# Mutating a minibinder against a bacterial 8-oxo-dGTP diphosphatase

A phenylalanine on one of the target's strands stood out in this site, its ring met by a proline, a leucine and a tyrosine of the starting binder. The target was a bacterial 8-oxo-dGTP diphosphatase, and the binder an 86-residue miniprotein. Nothing was measured: every structure was computed, and every effect on binding was inferred from those models.

Target sequence: MENGKLRICEEFEKLNIPHWIKPTPFLTVDGIVKIFAPEFKGIVLIKRKNPPLGFALPGGFVDYGENVENALKREMKEEINLDVKIEKLLGVYSNPNRDPRMHTASAVFVCSANALPKAGDDAKETFVFKLEDIPFKELVFDHSTILKDFISMI

Starting binder: GKLRIIVEHDPERSSVSVIVERDPPDPNETDEEHARRYEENEREYLRALDELYAILREAKAAGNLREMAETVQAIPASLYAMYKDR

This is the structural model for those sequences.
């Protein structure tokens, strides 16, 4: 477990820092992107280059001044080069320990696209998995929980 | 690229800020070099955090609310700088 997040929490408690000074968690988005070409092929996962190493849903930080839907669409273009259709908000996943690097909360969307992820540097790190082939033991963050929730609802 | 986080502290003005510098990506970097660079960047982040913590500690002891707030605000910037890229 990386020490940066835990040290910050410990120092704030030790110093009794007033609540109005403390920062809020970072807001992120993640997409469960269903690929149809033309029938359902699976969902998109990326292979991370940085710790925590493993597979993750495509996503990223919400920029200041950006709403979560636009952040999701922007991140899907950046990470998997797809224009996605948002179908629904699956939920907000906010366990303080979900991200070992920092305190984050994620708004997770179910999305669809009618194309395979395109070739490029990011494409060699992008995979489409059938639901039965999802590598749950290699998922990082809380993405195994998120995908189990998704599967239970379909 | 190599990450540098420069903590600027002006006690006379009660100001604390962070300047973030990151070298361009090296297209010839091997996976092993990338992992080592990431570890070096993480050490740089932790060094900057230690410096910010020391400033915060002194500001709290002095009751300097402005310096406390500026120091605390610099922590998210350092986190973002280190971890924003996937």
């Amino acid at each position: 477990m990386e020490n940066g997040k835990l040290r910050i929490c410990e120092e704030f408690e030790k110093l009794n820092i007033p609540h109005w000074i403390k920062p809020t968690p970072f807001l992120t988005v993640d997409g469960i992107v269903k690929i149809f070409a033309p029938e359902f092929k699976g969902i998109v996962l990326i292979k991370r280059k940085n710790p925590p190493l493993g597979f993750a849903l495509p996503g990223g930080f919400v920029d200041y001044g950006e709403n979560v839907e636009n952040a999701l669409k922007r991140e899907m273009k950046e990470e998997i080069n797809l224009d996605v259709k948002i179908e629904k908000l699956l939920g907000v996943y906010s366990n303080p320990n979900r991200d070992p690097r920092m305190h984050t909360a994620s708004a997770v969307f179910v999305c669809s696209a009618n194309a395979l992820p395109k070739a490029g540097d990011d494409a060699k790190e992008t995979f489409v998995f059938k639901l039965e082939d999802i590598p749950f033991k290699e998922l990082v963050f809380d993405h195994s929980t998120i995908l189990k929730d998704f599967i239970s609802m379909i | 690229g190599k990450l540098r986080i420069i903590v600027e502290h002006d006690p006379e003005r009660s100001s604390v800020s962070v300047i973030v510098e990151r070298d361009p990506p090296d297209p010839n970097e091997t996976d092993e070099e990338h992992a080592r660079r990431y570890e070096e960047n993480e050490r740089e982040y932790l060094r900057a955090l230690d410096e910010l913590y020391a400033i915060l500690r002194e500001a709290k002891a002095a009751g300097n609310l402005r310096e406390m707030a500026e120091t605390v605000q610099a922590i998210p910037a350092s986190l973002y700088a280190m971890y924003k890229d996937r």

The binder's first helix ran from target Asn50 and Pro51 to a helical face bearing Arg7, Glu11 and Leu15. Its second helix crossed target Ile21, Phe12, Pro23 and that phenylalanine, Phe26, before reaching Arg101 and Met102. Each step mutated the incumbent, the best design up to that point.

## Step 1: Tyr53→Phe and Lys84→Met

This pair was predicted to be advantageous and became the incumbent. On the first helix, Tyr53 had rested against target Glu11, whereas Phe53 also reached Arg7 and Ile8. Without the hydroxyl, the ring may have settled more easily among Ile8 and the carbon stems of the charged residues. Position 84, on the second helix, only grazed target Phe61 before and after. The contacts pointed to Phe53, although it was not tested alone.

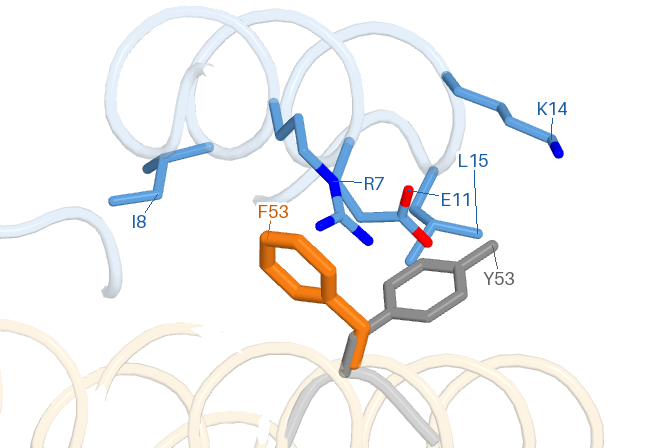
Tyr53→Phe beside target Arg7, Ile8 and Glu11, with the old side chain gray, the new one orange and target residues blue. Here and below, any dashes link polar atoms that lie close in one sampled model; some don't hold up in repeat predictions, and the text doesn't count them.

## Step 2: Val72→Tyr and Tyr80→Thr

These mutations were predicted to be severely damaging, and the binder could no longer be placed reliably. On the second helix, Val72 had nestled against target Phe12 and Ile21, and Tyr80 had covered Phe26. A tyrosine may have crowded the first spot, while threonine was probably too short for the second.

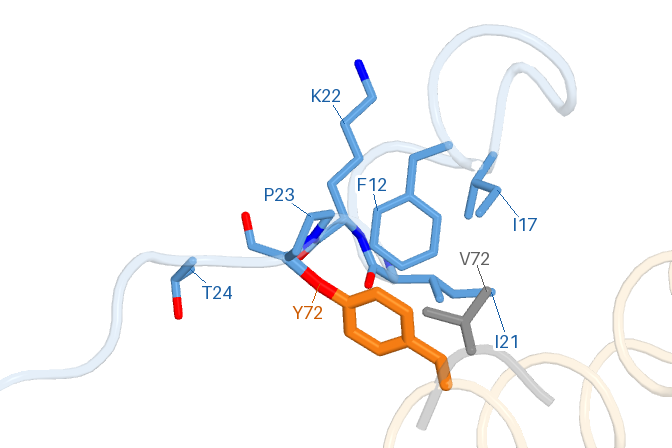
Val72→Tyr among target Phe12, Ile17, Ile21 and Pro23.

## Step 3: Leu56→Arg and Lys60→Asn

The models rated this combination highly damaging and gave no trustworthy complex. Leu56 had sat in a nonpolar patch of target Phe12, Leu15 and Ile17, where a charge would be costly to bury. Further along the first helix, Lys60 had lain against target Leu15 and hydrogen-bonded to its backbone, a long reach for asparagine.

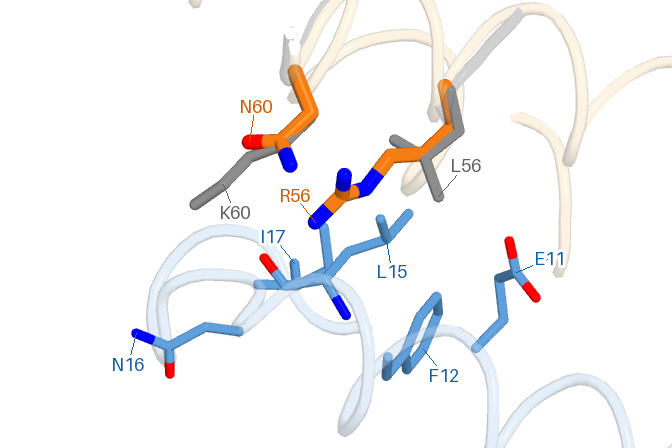
Leu56→Arg and Lys60→Asn, overlaid on the earlier pose near target Phe12, Leu15, Asn16 and Ile17.

## Step 4: Tyr83→Trp and Met84→Leu

The prediction for this pair was damaging. Near the end of the second helix, Trp83 kept the tyrosine's partners, target Arg101 and Met102, and Leu84 made fuller contact with target Phe61 than methionine had. The contacts did not explain the decline.

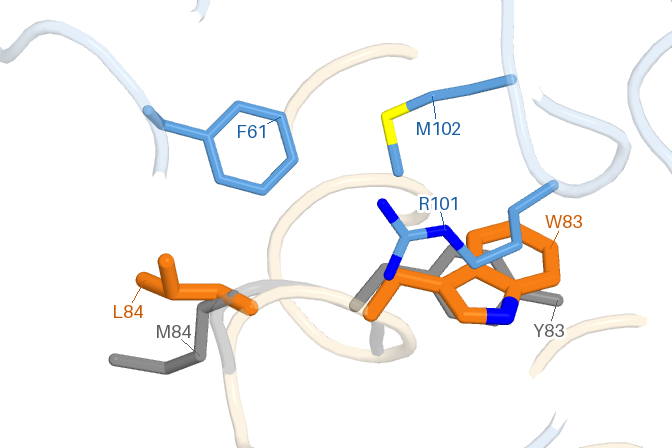
Tyr83→Trp and Met84→Leu with target Phe61, Arg101 and Met102.

## Step 5: Asp50→Phe and Leu56→Ser

Together these were predicted to be very damaging, leaving the binding mode uncertain. On the first helix, Asp50 had formed a salt bridge with target Arg7, which phenylalanine could not replace. Serine offered little to the greasy patch of target Phe12, Leu15 and Ile17. Both polar replacements of Leu56 had now fared badly, suggesting a need for hydrophobic bulk, though each came with another mutation.

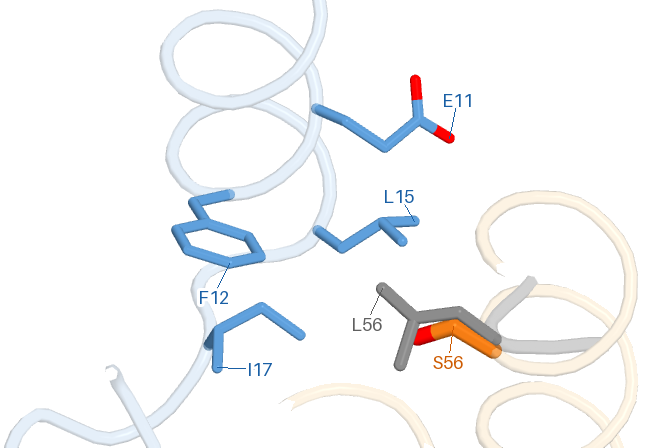
Leu56→Ser, overlaid on the earlier pose beside target Phe12, Leu15 and Ile17.

## Step 6: Phe53→Ala and Ala69→Val

A strongly damaging effect was predicted, with no dependable placement of the binder. Alanine removed the ring that had spanned target Arg7, Ile8 and Glu11, probably leaving a gap. On the second helix, Ala69 had sat against target Ile21, where a branched valine may not have fitted.

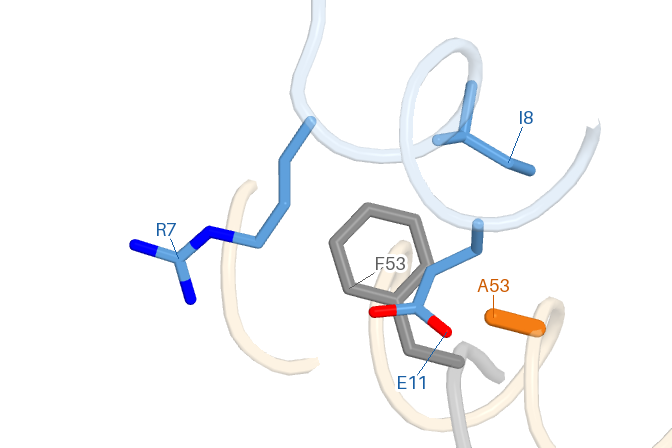
Phe53→Ala facing target Arg7, Ile8 and Glu11.

## Step 7: Val72→Leu and Arg86→Val

This variant was computed to be damaging. Leu72 kept target Phe12 and Ile21 and added Ile17 and Pro23, but binder Lys60 stopped packing against target Leu15. At the binder's tail, Arg86 had only brushed target Arg48 and Glu79, and valine found no lasting partner. Wider nonpolar contact at position 72 was not enough to improve the design.

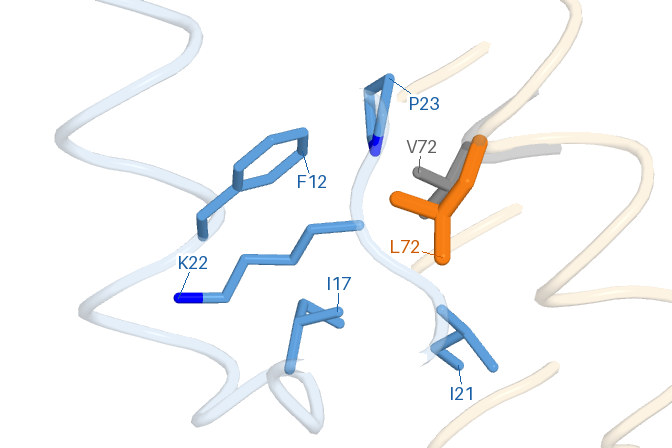
Val72→Leu among target Phe12, Ile17, Ile21 and Pro23.

## Step 8: Asp50→Glu and Asp85→Ala

These changes were predicted to be tolerated, with no clear gain, so the incumbent stayed. Glu50 preserved the salt bridge to target Arg7, suggesting that the charge mattered more than the side chain's length. In the tail, Ala85 gave up only a marginal contact with target Asn50.

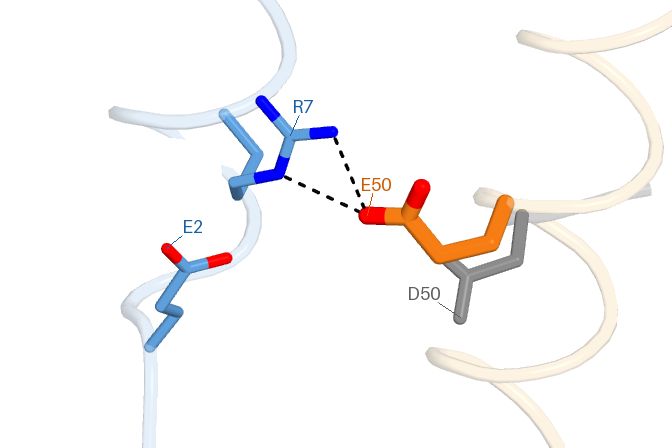
Asp50→Glu near target Glu2 and Arg7.

## Step 9: Pro76→Leu and Leu79→Lys

Modelling marked these second-helix mutations as damaging. Pro76 had touched target Pro23 and Phe26, but leucine kept only Pro23. Lys79 retained target Met102 and gained a hydrogen bond to the backbone of Arg101, while losing the leucine's contacts with Ile8 and Phe26. Uncovering Phe26 from both positions, or bringing a positive charge near Arg101, may have outweighed the new bond.

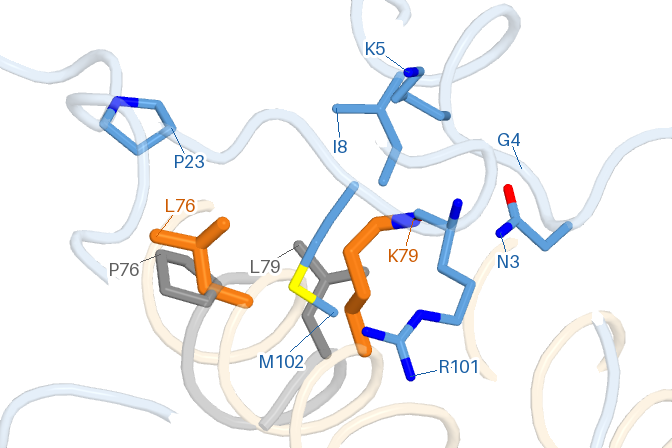
Leu79→Lys and Pro76→Leu with target Ile8, Pro23, Arg101 and Met102.

## Step 10: Tyr38→Arg and Gln73→Leu

The pair was predicted to be heavily damaging, and no convincing complex emerged. Tyr38, on the first helix, had lain against target Asn50 and Pro51. Aromatic rings stack well on proline, and a flexible, charged arginine was plausibly a poor substitute. Gln73, on the second helix, had scarcely reached target Ile21, so its part was harder to read.

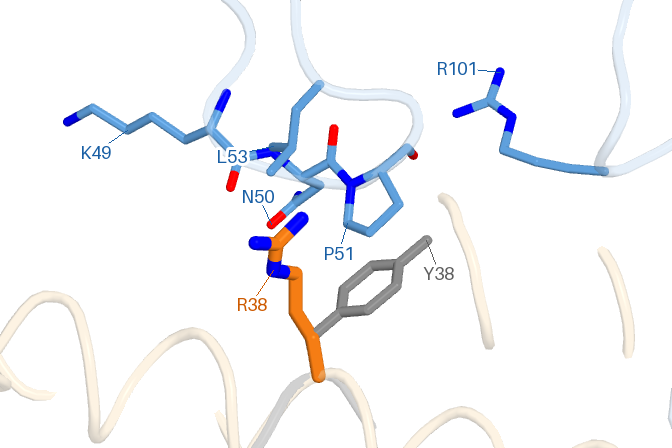
Tyr38→Arg, overlaid on the earlier pose near target Lys49, Asn50 and Pro51.

## Step 11: Ile75→Thr and Tyr83→Ala

These substitutions came out as severely damaging in the prediction, which could not settle on a pose. Ile75 had packed against target Ile8 and Phe12, and Tyr83 against Arg101 and Met102. Both replacements were smaller, and threonine was also polar, so the second helix probably lost packing in two places.

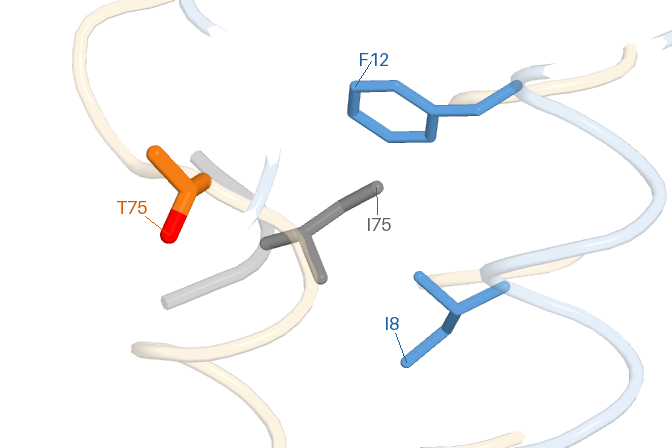
Ile75→Thr opposite target Ile8 and Phe12.

## Step 12: Lys60→Leu and Arg86→Tyr

Here the computed effect was damaging. Leu60 still touched target Leu15 but could not donate the lysine's hydrogen bond to its backbone. Tyr86, like valine earlier, made no persistent target contact. Binder Phe53 also traded target Arg7 for Phe12 and Leu15, while binder Leu65 and Ala69 came away from target Ile21, so the cost may have been spread across the interface.

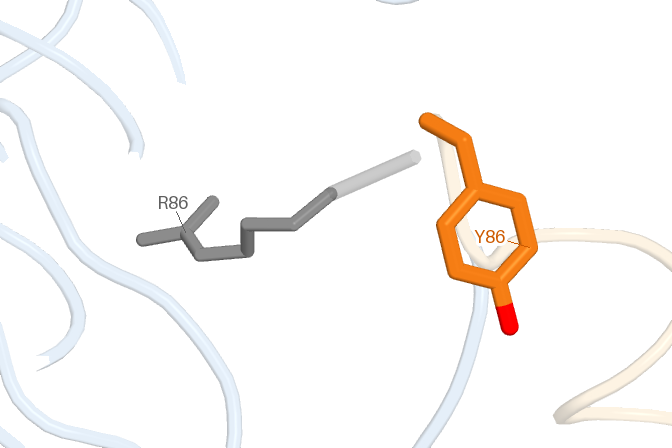
Arg86→Tyr, with the old binder overlaid on the new pose and no target residue near enough to draw.

## Step 13: Tyr45→Trp and Pro76→Arg

This combination was predicted to be advantageous and took over as incumbent. On the first helix, Tyr45 had hardly reached target Gly4 and Ile8, whereas the larger Trp45 lay against Gly4, whose lack of a side chain leaves room for a ring. Arg76 gave up target Pro23, kept Phe26 and hydrogen-bonded to the backbone of Thr24. Removing proline may also have steadied the second helix. Either mutation could have contributed.

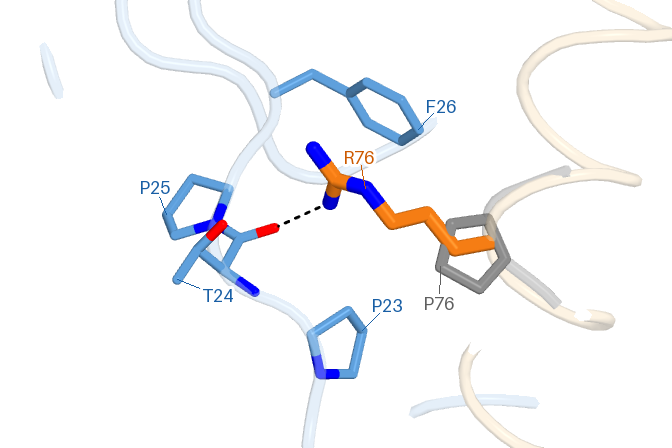
Pro76→Arg beside target Pro23, Thr24, Pro25 and Phe26.

## Step 14: Ser17→Val and Arg76→Pro

The models judged this pair damaging. Position 17, on a binder strand, had no sustained target contact in either form. The restored Pro76 touched target Pro23 but lost Phe26 and the bond to Thr24, and binder Lys60, Met68 and Val72 each shed a contact. Since Trp45 remained, this suggested that replacing proline had helped, although an indirect effect of Val17 could not be excluded.

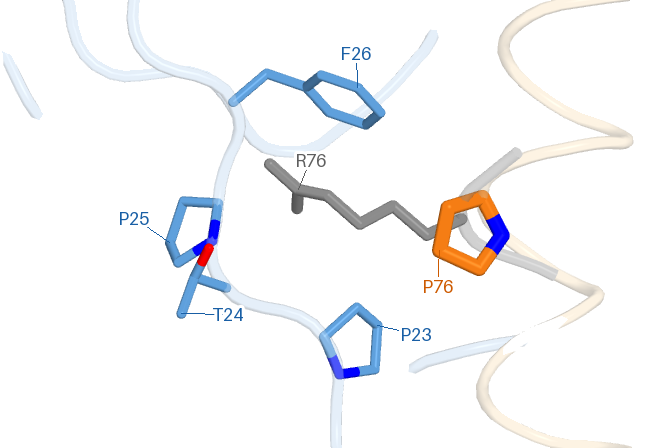
Arg76→Pro near target Pro23, Thr24 and Phe26.

## Step 15: Tyr38→Met and Ala69→Thr

These mutations were predicted to be highly damaging. Met38 kept target Pro51 but lost Asn50, and nearby binder His34 lost its hydrogen bond to the same asparagine. Thr69 only skimmed target Ile21, where alanine had packed. With the earlier steps, this hinted at a need for a ring at 38, a small residue at 69, or both.

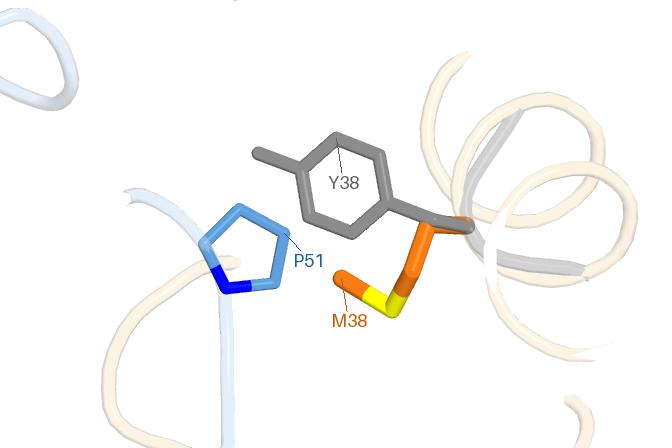
Tyr38→Met beside target Pro51, with the old binder overlaid on the new pose.

## Step 16: Asn41→Asp and Arg76→Gln

The prediction was that both together were tolerated, and the incumbent was retained. Position 41, on the first helix, stayed clear of the target. Gln76 rested on target Pro23, without the arginine's Phe26 contact or Thr24 bond. That bond therefore seemed dispensable, and arginine and glutamine may both have served by being more helix-friendly than proline.

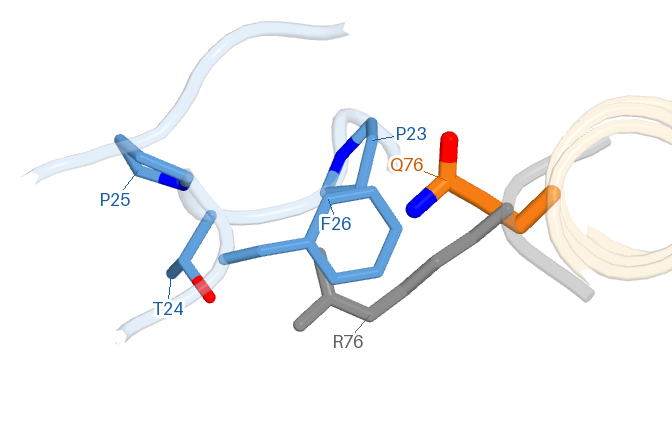
Arg76→Gln alongside target Pro23, Thr24 and Phe26.

## Step 17: Leu79→Gln and Met84→Lys

This pair was predicted to be strongly advantageous and became the incumbent. Gln79 left target Ile8 and Phe26, kept Met102 and hydrogen-bonded to the backbone of Arg101. Lysine had made the same bond in step 9, but glutamine added no positive charge, and this time Arg76 was there to cover Phe26. Lys84, the starting residue, merely grazed target Phe61, on which methionine had by then been packing.

Elsewhere, binder Trp45 gained target Ile8, Tyr80 gained Phe61, and Arg86 formed a salt bridge with target Asp30. The benefit may have come from this wider settling, and neither mutation could be credited alone.

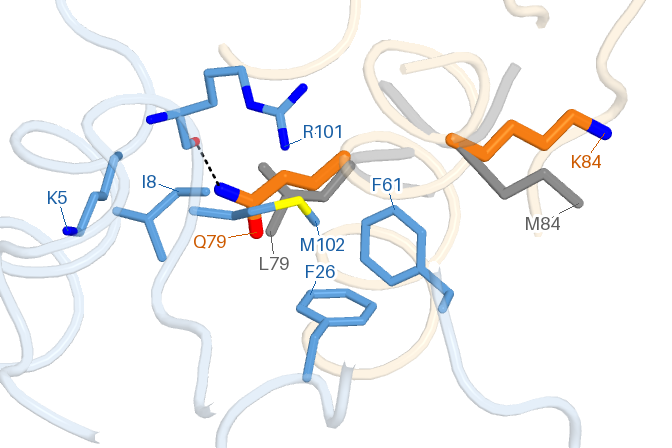
Leu79→Gln and Met84→Lys with target Ile8, Phe26, Phe61, Arg101 and Met102.

## The resulting design

The best design overall came from step 17 and carried Tyr45→Trp, Tyr53→Phe, Pro76→Arg and Leu79→Gln. It was predicted to bind far better than the start, with a confidently modelled interface.

Final binder: GKLRIIVEHDPERSSVSVIVERDPPDPNETDEEHARRYEENEREWLRALDELFAILREAKAAGNLREMAETVQAIRASQYAMYKDR

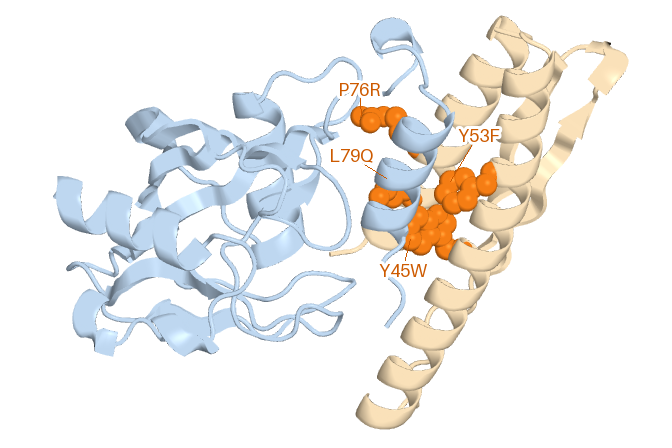
The whole final complex, with the target pale blue, the binder pale orange and side chains that differ from the start as orange spheres.

## What the predictions favored

The predictions favored close nonpolar packing over the target's Ile8, Phe12, Leu15, Ile17 and Ile21. The binder supplied it through Phe53, Leu56, Val72 and Ile75, with a small Ala69 alongside. Aromatic binder residues covered the surrounding surfaces: Tyr38 on Asn50 and Pro51, Trp45 on Gly4 and Ile8, Tyr80 on Phe26 and Phe61, and Tyr83 on Arg101 and Met102.

Polar side chains were favored where they had partners. On the binder, these were either acid at 50 for target Arg7, Lys60 for the backbone of Leu15 and Asn16, neutral Gln79 for the backbone of Arg101, and Arg86 for Asp30. Binder position 76 accepted arginine or glutamine.

Because mutations came in pairs, the warnings for single positions remained inferences. The models argued against shrinking the binder's packing residues or making Leu56 or Ile75 polar. They also disfavored enlarging Ala69 or Val72, removing the ring at 38, putting proline at 76 and placing lysine at 79.